Client: What surface of the target does this binder cover?

Consultant: It covers a patch of beta strands and adjoining loops on the tail terminator of Leucobacter komagatae, where hydrophobic side chains lie among charged ones.

Client: Here is the target sequence: MSIRAQLGADLEAALPERKFRVVPHLGAVDRLAKPLVQLEQGTVSPSPGASGLRNVGVRVHVVTHLDGITEAAEDAVDALVLEVLDALESLRYLIVGTATKEVWGDTHLSYVIETDTLTRKVQP

And here is the starting minibinder, 67 residues long: MTLNEIADRITELALAGRFREAFRLFREGRRMVDDGEPVEDAVYNFGMADLRLRHEARKAGFISPSQ

Modelled complex:
């Protein structure tokens, strides 16, 4: 199972039931009925701690169904990202970094959350 | 100290901002890993503690983003 698939399953289990759609890959975003979480494996690097491990950086994209420029929409987007951050921080194998506000596809208010974890090297 | 205890202590020191102590302990744990004494799960836990330490140290400016 890929790190994206494992993280996606664990994140979906940690989030409020049926509130978020979690997809373990990037994809085109059409009109959304609810917030979408997409996972991107952005980096792979050596682990300084052990030669049998690799550091894996995963970017977590929180793409909201909100596309207005009102204070209420901004507050709602900020609240959604905090829920995702709480869920990510509950995962003991995951280091949760900065969440940065972005606009997905020029239309959707979104955040990108930087995370890091370890993976074991594949043994022959 | 066991490697698991080292890992836990590094995490505590990192979250407390005591980076010099955390990195000193990291070097001790690294020697144990190089010597081959610890079981695989302890090595993983040590690796996670190192990842946390570097994250916190970079955030605080104790090490550069490239370290």
């Amino acid at each position: 199972m890929s790190i994206r698939a494992q993280l996606g399953a664990d994140l979906e289990a940690a989030l409020p039931e049926r509130k978020f759609r979690v997809v373990p890959h990037l994809g085109a975003v059409d009109r959304l009925a609810k917030p979408l979480v997409q996972l991107e494996q952005g980096t792979v690097s050596p682990s300084p701690g052990a030669s049998g491990l690799r550091n894996v950086g995963v970017r977590v994209h929180v793409v909201t169904h909100l596309d207005g420029i009102t204070e209420a929409a901004e507050d709602a987007v900020d609240a959604l990202v905090l829920e995702v951050l709480d869920a990510l921080e509950s995962l003991r194998y995951l280091i949760v970094g900065t969440a940065t506000k972005e606009v997905w596809g020029d239309t959707h208010l979104s955040y990108v959350i930087e995370t890091d974890t370890l993976t074991r090297k594949v043994q022959p | 100290m066991t490697l698991n205890e080292i890992a836990d202590r590094i995490t505590e020191l990192a979250l407390a901002g005591r980076f010099r102590e955390a990195f000193r302990l990291f070097r001790e744990g690294r020697r144990m890993v190089d010597d081959g004494e610890p079981v695989e799960d302890a090595v993983y836990n040590f690796g996670m503690a190192d990842l946390r330490l570097r994250h916190e140290a970079r955030k605080a400016g104790f090490i550069s983003p490239s370290q």

Consultant: All structures and binding effects here are computed, and none has been checked by experiment. Each candidate is compared with the parent, meaning the best design so far.

Client: What does p.Tyr44Phe/p.Leu51Asn/p.Arg54Asp, in the binder's third helix, do?

Consultant: It is expected to hurt badly. In the parent, Tyr44 rests on target Leu53, Leu118 and Arg120, Leu51 on target Ile95 and Asp116 through Leu118, and Arg54 on target Pro48. The candidate has no reliable modelled placement, and the blame cannot be divided among its mutations.

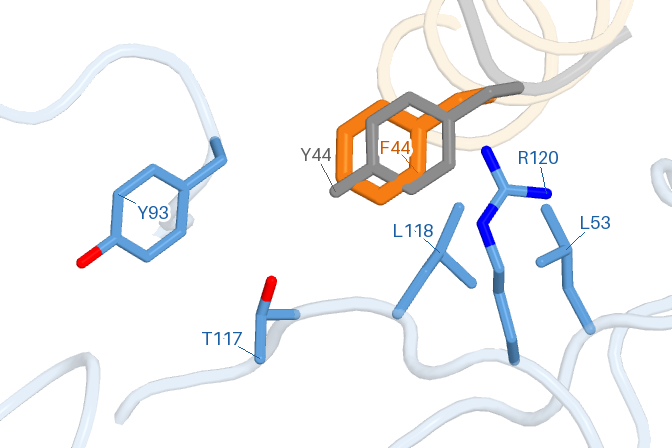
Binder p.Tyr44Phe, with the old side chain gray, the new one orange, and target Leu53, Tyr93, Thr117, Leu118 and Arg120 blue. Only one of the repeated predictions is pictured each time, with dashes for its possible hydrogen bonds; some don't hold up in repeat predictions, and the text doesn't count them.

Client: And p.Tyr44Glu alone?

Consultant: That is expected to hurt, and the binder's position is again uncertain. Glutamate might seem a partner for target Arg120, but it probably puts a charge against the leucines that the aromatic ring covers.

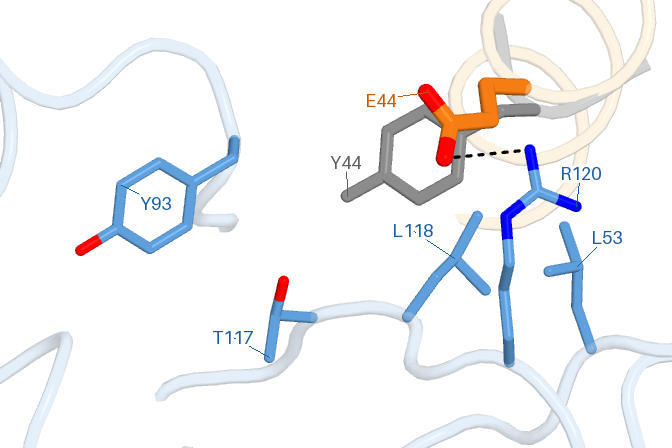
Binder p.Tyr44Glu beside target Leu53, Leu118 and Arg120.

Client: What about p.Asp50Glu, in the same helix?

Consultant: No real change is expected, so the parent stays. Aspartate only grazes target Pro48 and Gly49, while the longer glutamate lies against Pro48 and hydrogen bonds to the Gly49 backbone. Other contacts appear and binder Phe46 leaves target Gly49, with no net benefit.

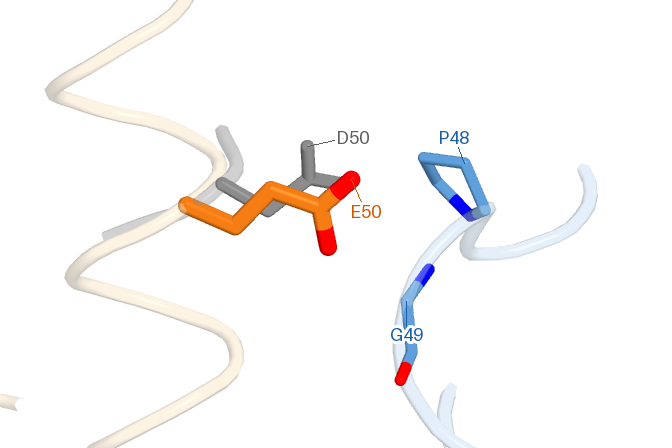
Binder p.Asp50Glu near target Pro48 and Gly49.

Client: How does p.Leu51Val fare?

Consultant: It is expected to hurt severely. Leucine spans target Ile95, Asp116, Thr117 and Leu118, whereas valine yields no dependable complex. Valine is also hydrophobic, but it is shorter and branches next to the backbone, so it may both fall short of the strands and suit the helix less well.

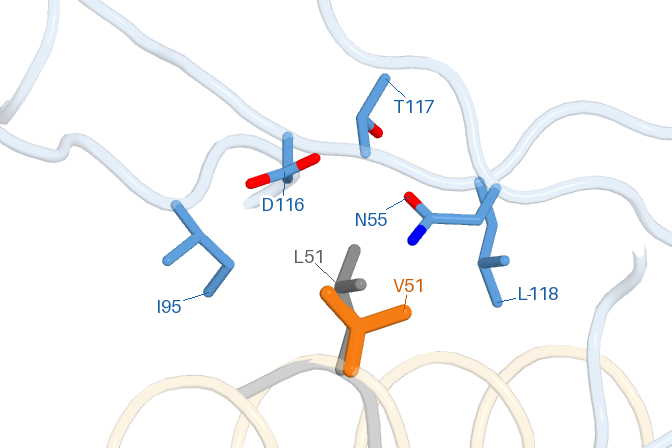
Binder p.Leu51Val facing target Ile95, Asp116, Thr117 and Leu118.

Client: And p.Leu51Lys at that position?

Consultant: This one is predicted to be neutral and is not kept. Lysine gives up target Ile95 but still lies along Asp116 through Leu118, adding a salt bridge to Asp116 and a hydrogen bond to target Asn55. Some binder contacts with target Pro48 and Gly49 disappear. Set beside valine, this suggests that reach matters more here than a purely hydrophobic side chain.

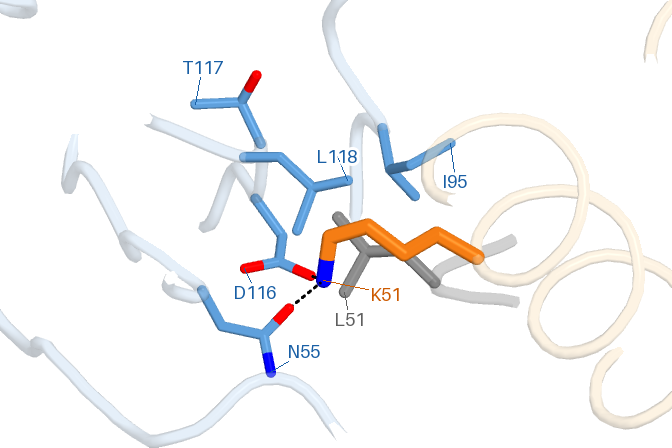
Binder p.Leu51Lys with target Asn55, Ile95, Asp116 and Leu118.

Client: What happens with p.Met48Ile, a helical turn away?

Consultant: It is expected to help, and this candidate becomes the parent. Isoleucine keeps methionine's contacts with target Tyr93 and Leu118 but loses Ile95. Hydrogen bonds appear from binder Glu40, Tyr44 and Arg52 to target Arg120, Leu118 and Arg92, respectively. A compact, less flexible side chain may seat the helix better.

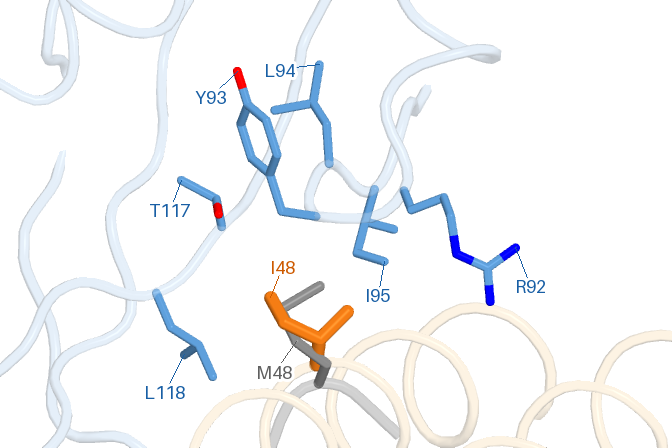
Binder p.Met48Ile among target Tyr93, Ile95 and Leu118.

Client: On that parent, what about p.Tyr44Ala?

Consultant: Expect it to hurt greatly. Tyrosine lies against target Leu118 and Arg120, and hydrogen bonds to Thr117 and the Leu118 backbone. With alanine, the binder cannot be placed reliably, presumably because a methyl group replaces neither the ring nor its hydroxyl.

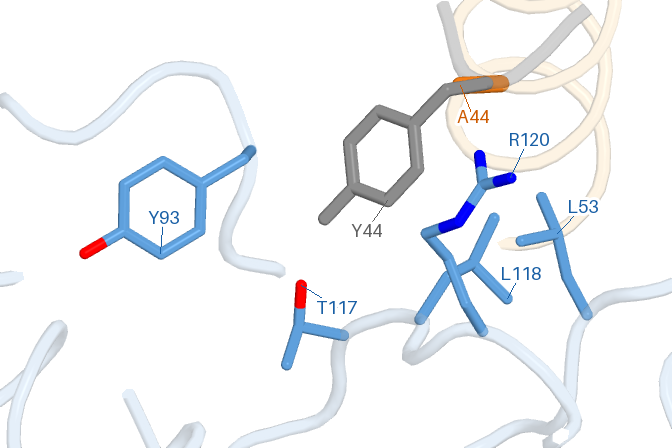
Binder p.Tyr44Ala beside target Thr117, Leu118 and Arg120.

Client: And p.Arg52Leu, also in the third helix?

Consultant: The mutation is expected to hurt. Both side chains touch target Ile95, but only arginine hydrogen bonds to the backbone of target Arg92 and Leu94. That loop probably favors a long hydrogen bond donor. Binder Glu40 also loses contacts with target Arg120.

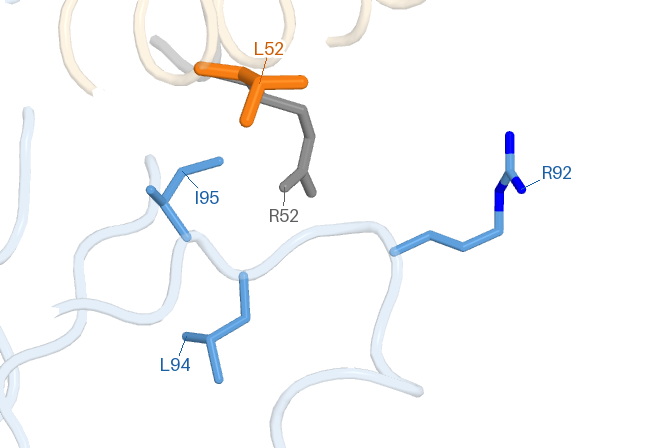
Binder p.Arg52Leu near target Arg92, Leu94 and Ile95.

Client: What does p.Asp8Glu do in the first helix?

Consultant: It is expected neither to help nor to hurt, so Asp8 stays. Aspartate forms a salt bridge with target Arg92, while glutamate finds no lasting partner. That bridge seems to contribute little.

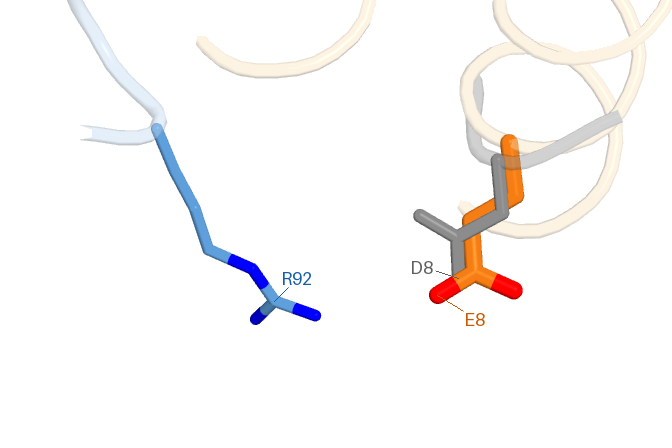
Binder p.Asp8Glu with target Arg92.

Client: And p.Glu40Asp, in the loop before the third helix?

Consultant: It is expected to help a great deal and is carried forward. Glutamate meets target Arg120 through packing, a salt bridge and a backbone hydrogen bond, yet aspartate hardly reaches it, so the local contacts do not explain the gain. Elsewhere, binder Phe26 meets target Pro48, binder Val33 meets target Ala50, and binder Asp35 hydrogen bonds to the backbone of target Ser51, although some other hydrogen bonds are lost. Perhaps the shorter side chain lets the binder settle differently.

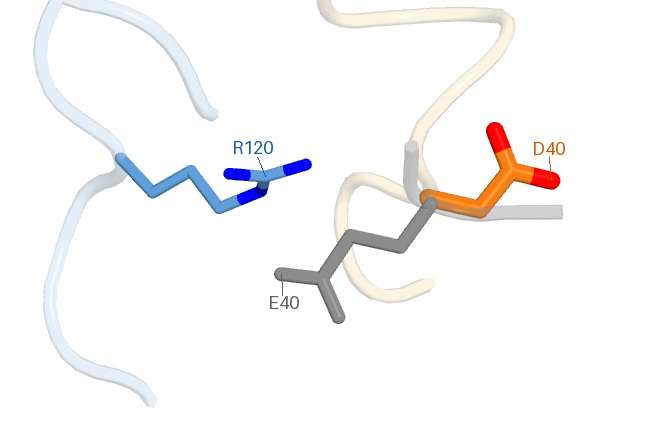
Binder p.Glu40Asp with target Arg120.

Client: How about p.Arg30Asn/p.Asp40Ser/p.Arg54Tyr, spanning the second helix, the loop and the third helix?

Consultant: Together they are expected to hurt sharply. Arg30 hydrogen bonds to the backbone of target Pro48 and Gly49, whereas the shorter asparagine only skims that loop. Ser40 gains a backbone hydrogen bond to target Arg120, and Tyr54 keeps arginine's contact with target Pro48. Binder Asp35 loses its hold on target Ser51. A looser grip on that target loop is a plausible cause, but no mutation is isolated.

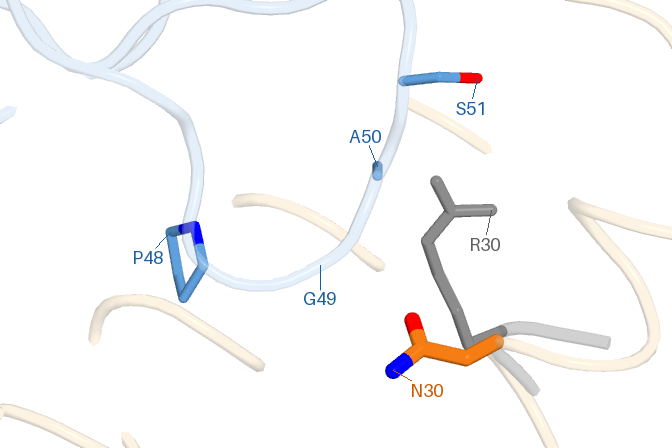
Binder p.Arg30Asn beside target Pro48, Gly49, Ala50 and Ser51.

Client: What of p.Glu28Arg/p.Val43Thr/p.Gly47Trp, in the second and third helices?

Consultant: This combination is expected to help and becomes the parent. Binder position 28 makes no persistent contact either way, and Thr43 loses valine's faint touch on target Ala50 and Leu53. Where Gly47 scarcely meets the target, tryptophan covers target Gly49, Ala50 and Leu53. Binder Glu37 also gains target Gly52 and Val122, while binder Phe26 leaves target Pro48 and Gly49. The ring may fill a gap, though this candidate alone cannot assign credit.

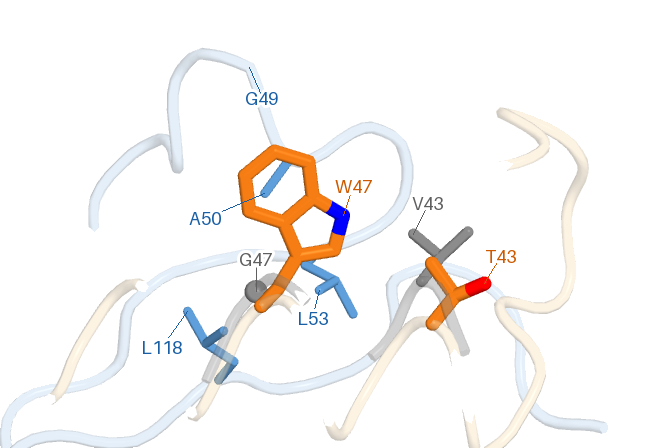
Binder p.Val43Thr/p.Gly47Trp with target Gly49, Ala50, Leu53 and Leu118.

Client: And p.Asp8Glu/p.Trp47Ala/p.Leu51Phe?

Consultant: That set is expected to hurt heavily. Glu8 keeps the salt bridge to target Arg92, but Ala47 loses tryptophan's packing and merely brushes target Leu53 and Leu118. Phe51 stays on the strands, trading target Thr117 for Asn55. Since p.Asp8Glu is neutral in an earlier parent, suspicion falls on the missing tryptophan, the bulkier phenylalanine, or both.

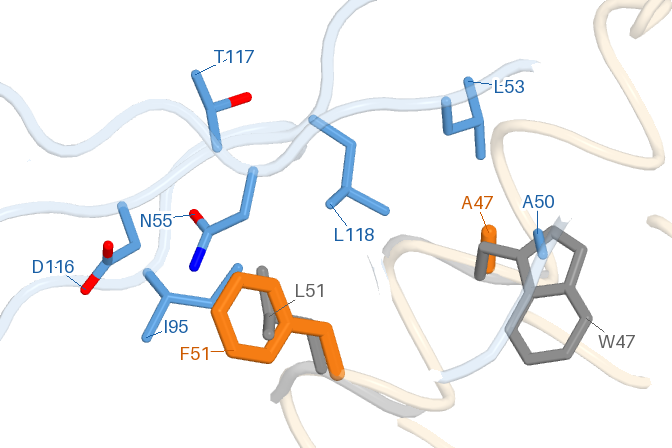
Binder p.Trp47Ala/p.Leu51Phe with target Ala50, Leu53, Asn55, Ile95 and Leu118.

Client: What does p.Val39Ile do in the binder's loop?

Consultant: Predicted binding is essentially unchanged, and valine stays. Both residues lie against target Gly52 and Leu53 and make a backbone hydrogen bond to Arg120. Isoleucine loses the packing against Arg120, and its extra carbon brings no evident advantage.

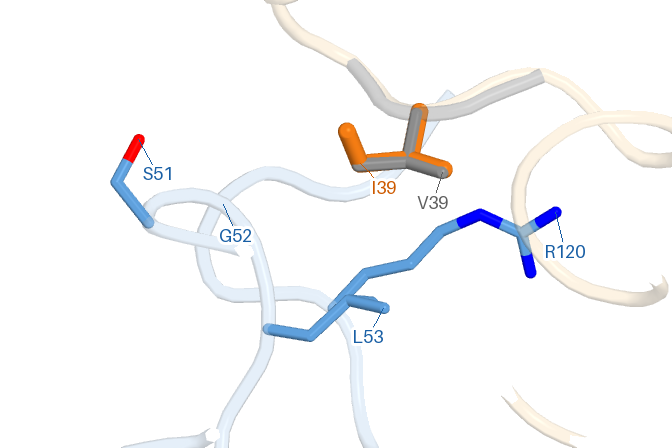
Binder p.Val39Ile near target Gly52, Leu53 and Arg120.

Client: And p.Trp47Gly by itself?

Consultant: Restoring glycine is expected to hurt. The ring's packing on target Gly49, Ala50 and Leu53 goes, as do binder Glu37's contacts with target Gly52 and Val122, although binder Phe26 regains target Pro48 and Gly49. Because Arg28 and Thr43 remain in the binder, this comparison supports a contribution from tryptophan itself.

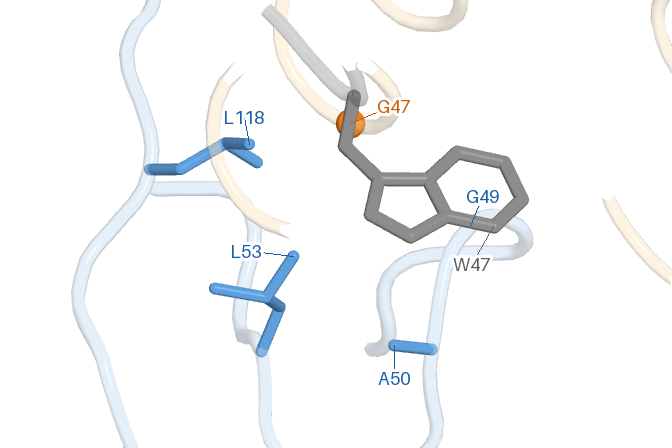
Binder p.Trp47Gly beside target Gly49, Ala50, Leu53 and Leu118.

Client: How does p.Asp35Glu, in the binder's loop, fare?

Consultant: It is expected to hurt a great deal. Aspartate sits against target Ser51, while glutamate holds no stable contact. Binder Glu37 also loses target Gly52 and Val122, and binder Pro38 loses Val122. The charge is the same, so the added length may unsettle the loop's fit.

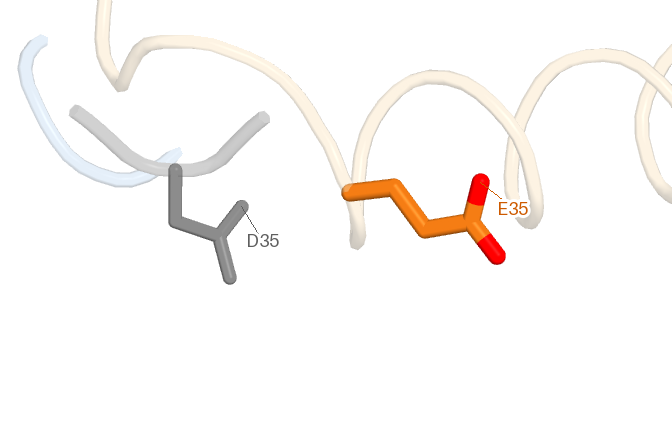
Binder p.Asp35Glu, with the old binder laid onto the new pose and no target residue close enough to draw.

Client: Which design comes out best overall?

Consultant: It is the one carrying p.Glu28Arg/p.Glu40Asp/p.Val43Thr/p.Gly47Trp/p.Met48Ile. It is predicted to bind far better than the starting design, and its interface is modelled with confidence.

Its sequence is: MTLNEIADRITELALAGRFREAFRLFRRGRRMVDDGEPVDDATYNFWIADLRLRHEARKAGFISPSQ

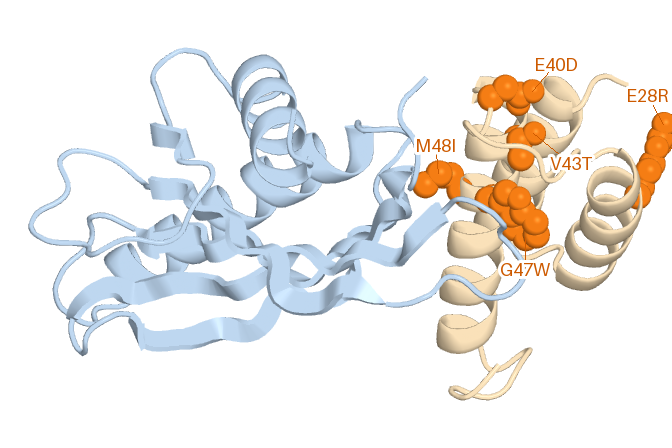
The whole final complex, with the target pale blue, the binder pale orange, and side chains that differ from the start as orange spheres.

Client: So what does this target want from a binder?

Consultant: The predictions favor a helix that lays hydrophobic side chains over target Leu53, Tyr93, Ile95 and Leu118. On the binder, that means tyrosine at 44 for packing and hydrogen bonds, tryptophan at 47 against the target loop, and isoleucine at 48. Position 51 seems to need reach, with leucine or lysine serving, and arginine at 52 supplies hydrogen bonds to the target backbone. In the binder's loop, they favor aspartate over glutamate at both 35 and 40, and accept valine or isoleucine at 39.

They argue against alanine or glutamate at 44, glycine at 47, valine at 51 and leucine at 52. Salt bridges from binder positions 8 and 40 appear dispensable, so side chain length and shape look like better guides on this surface than charge pairing alone.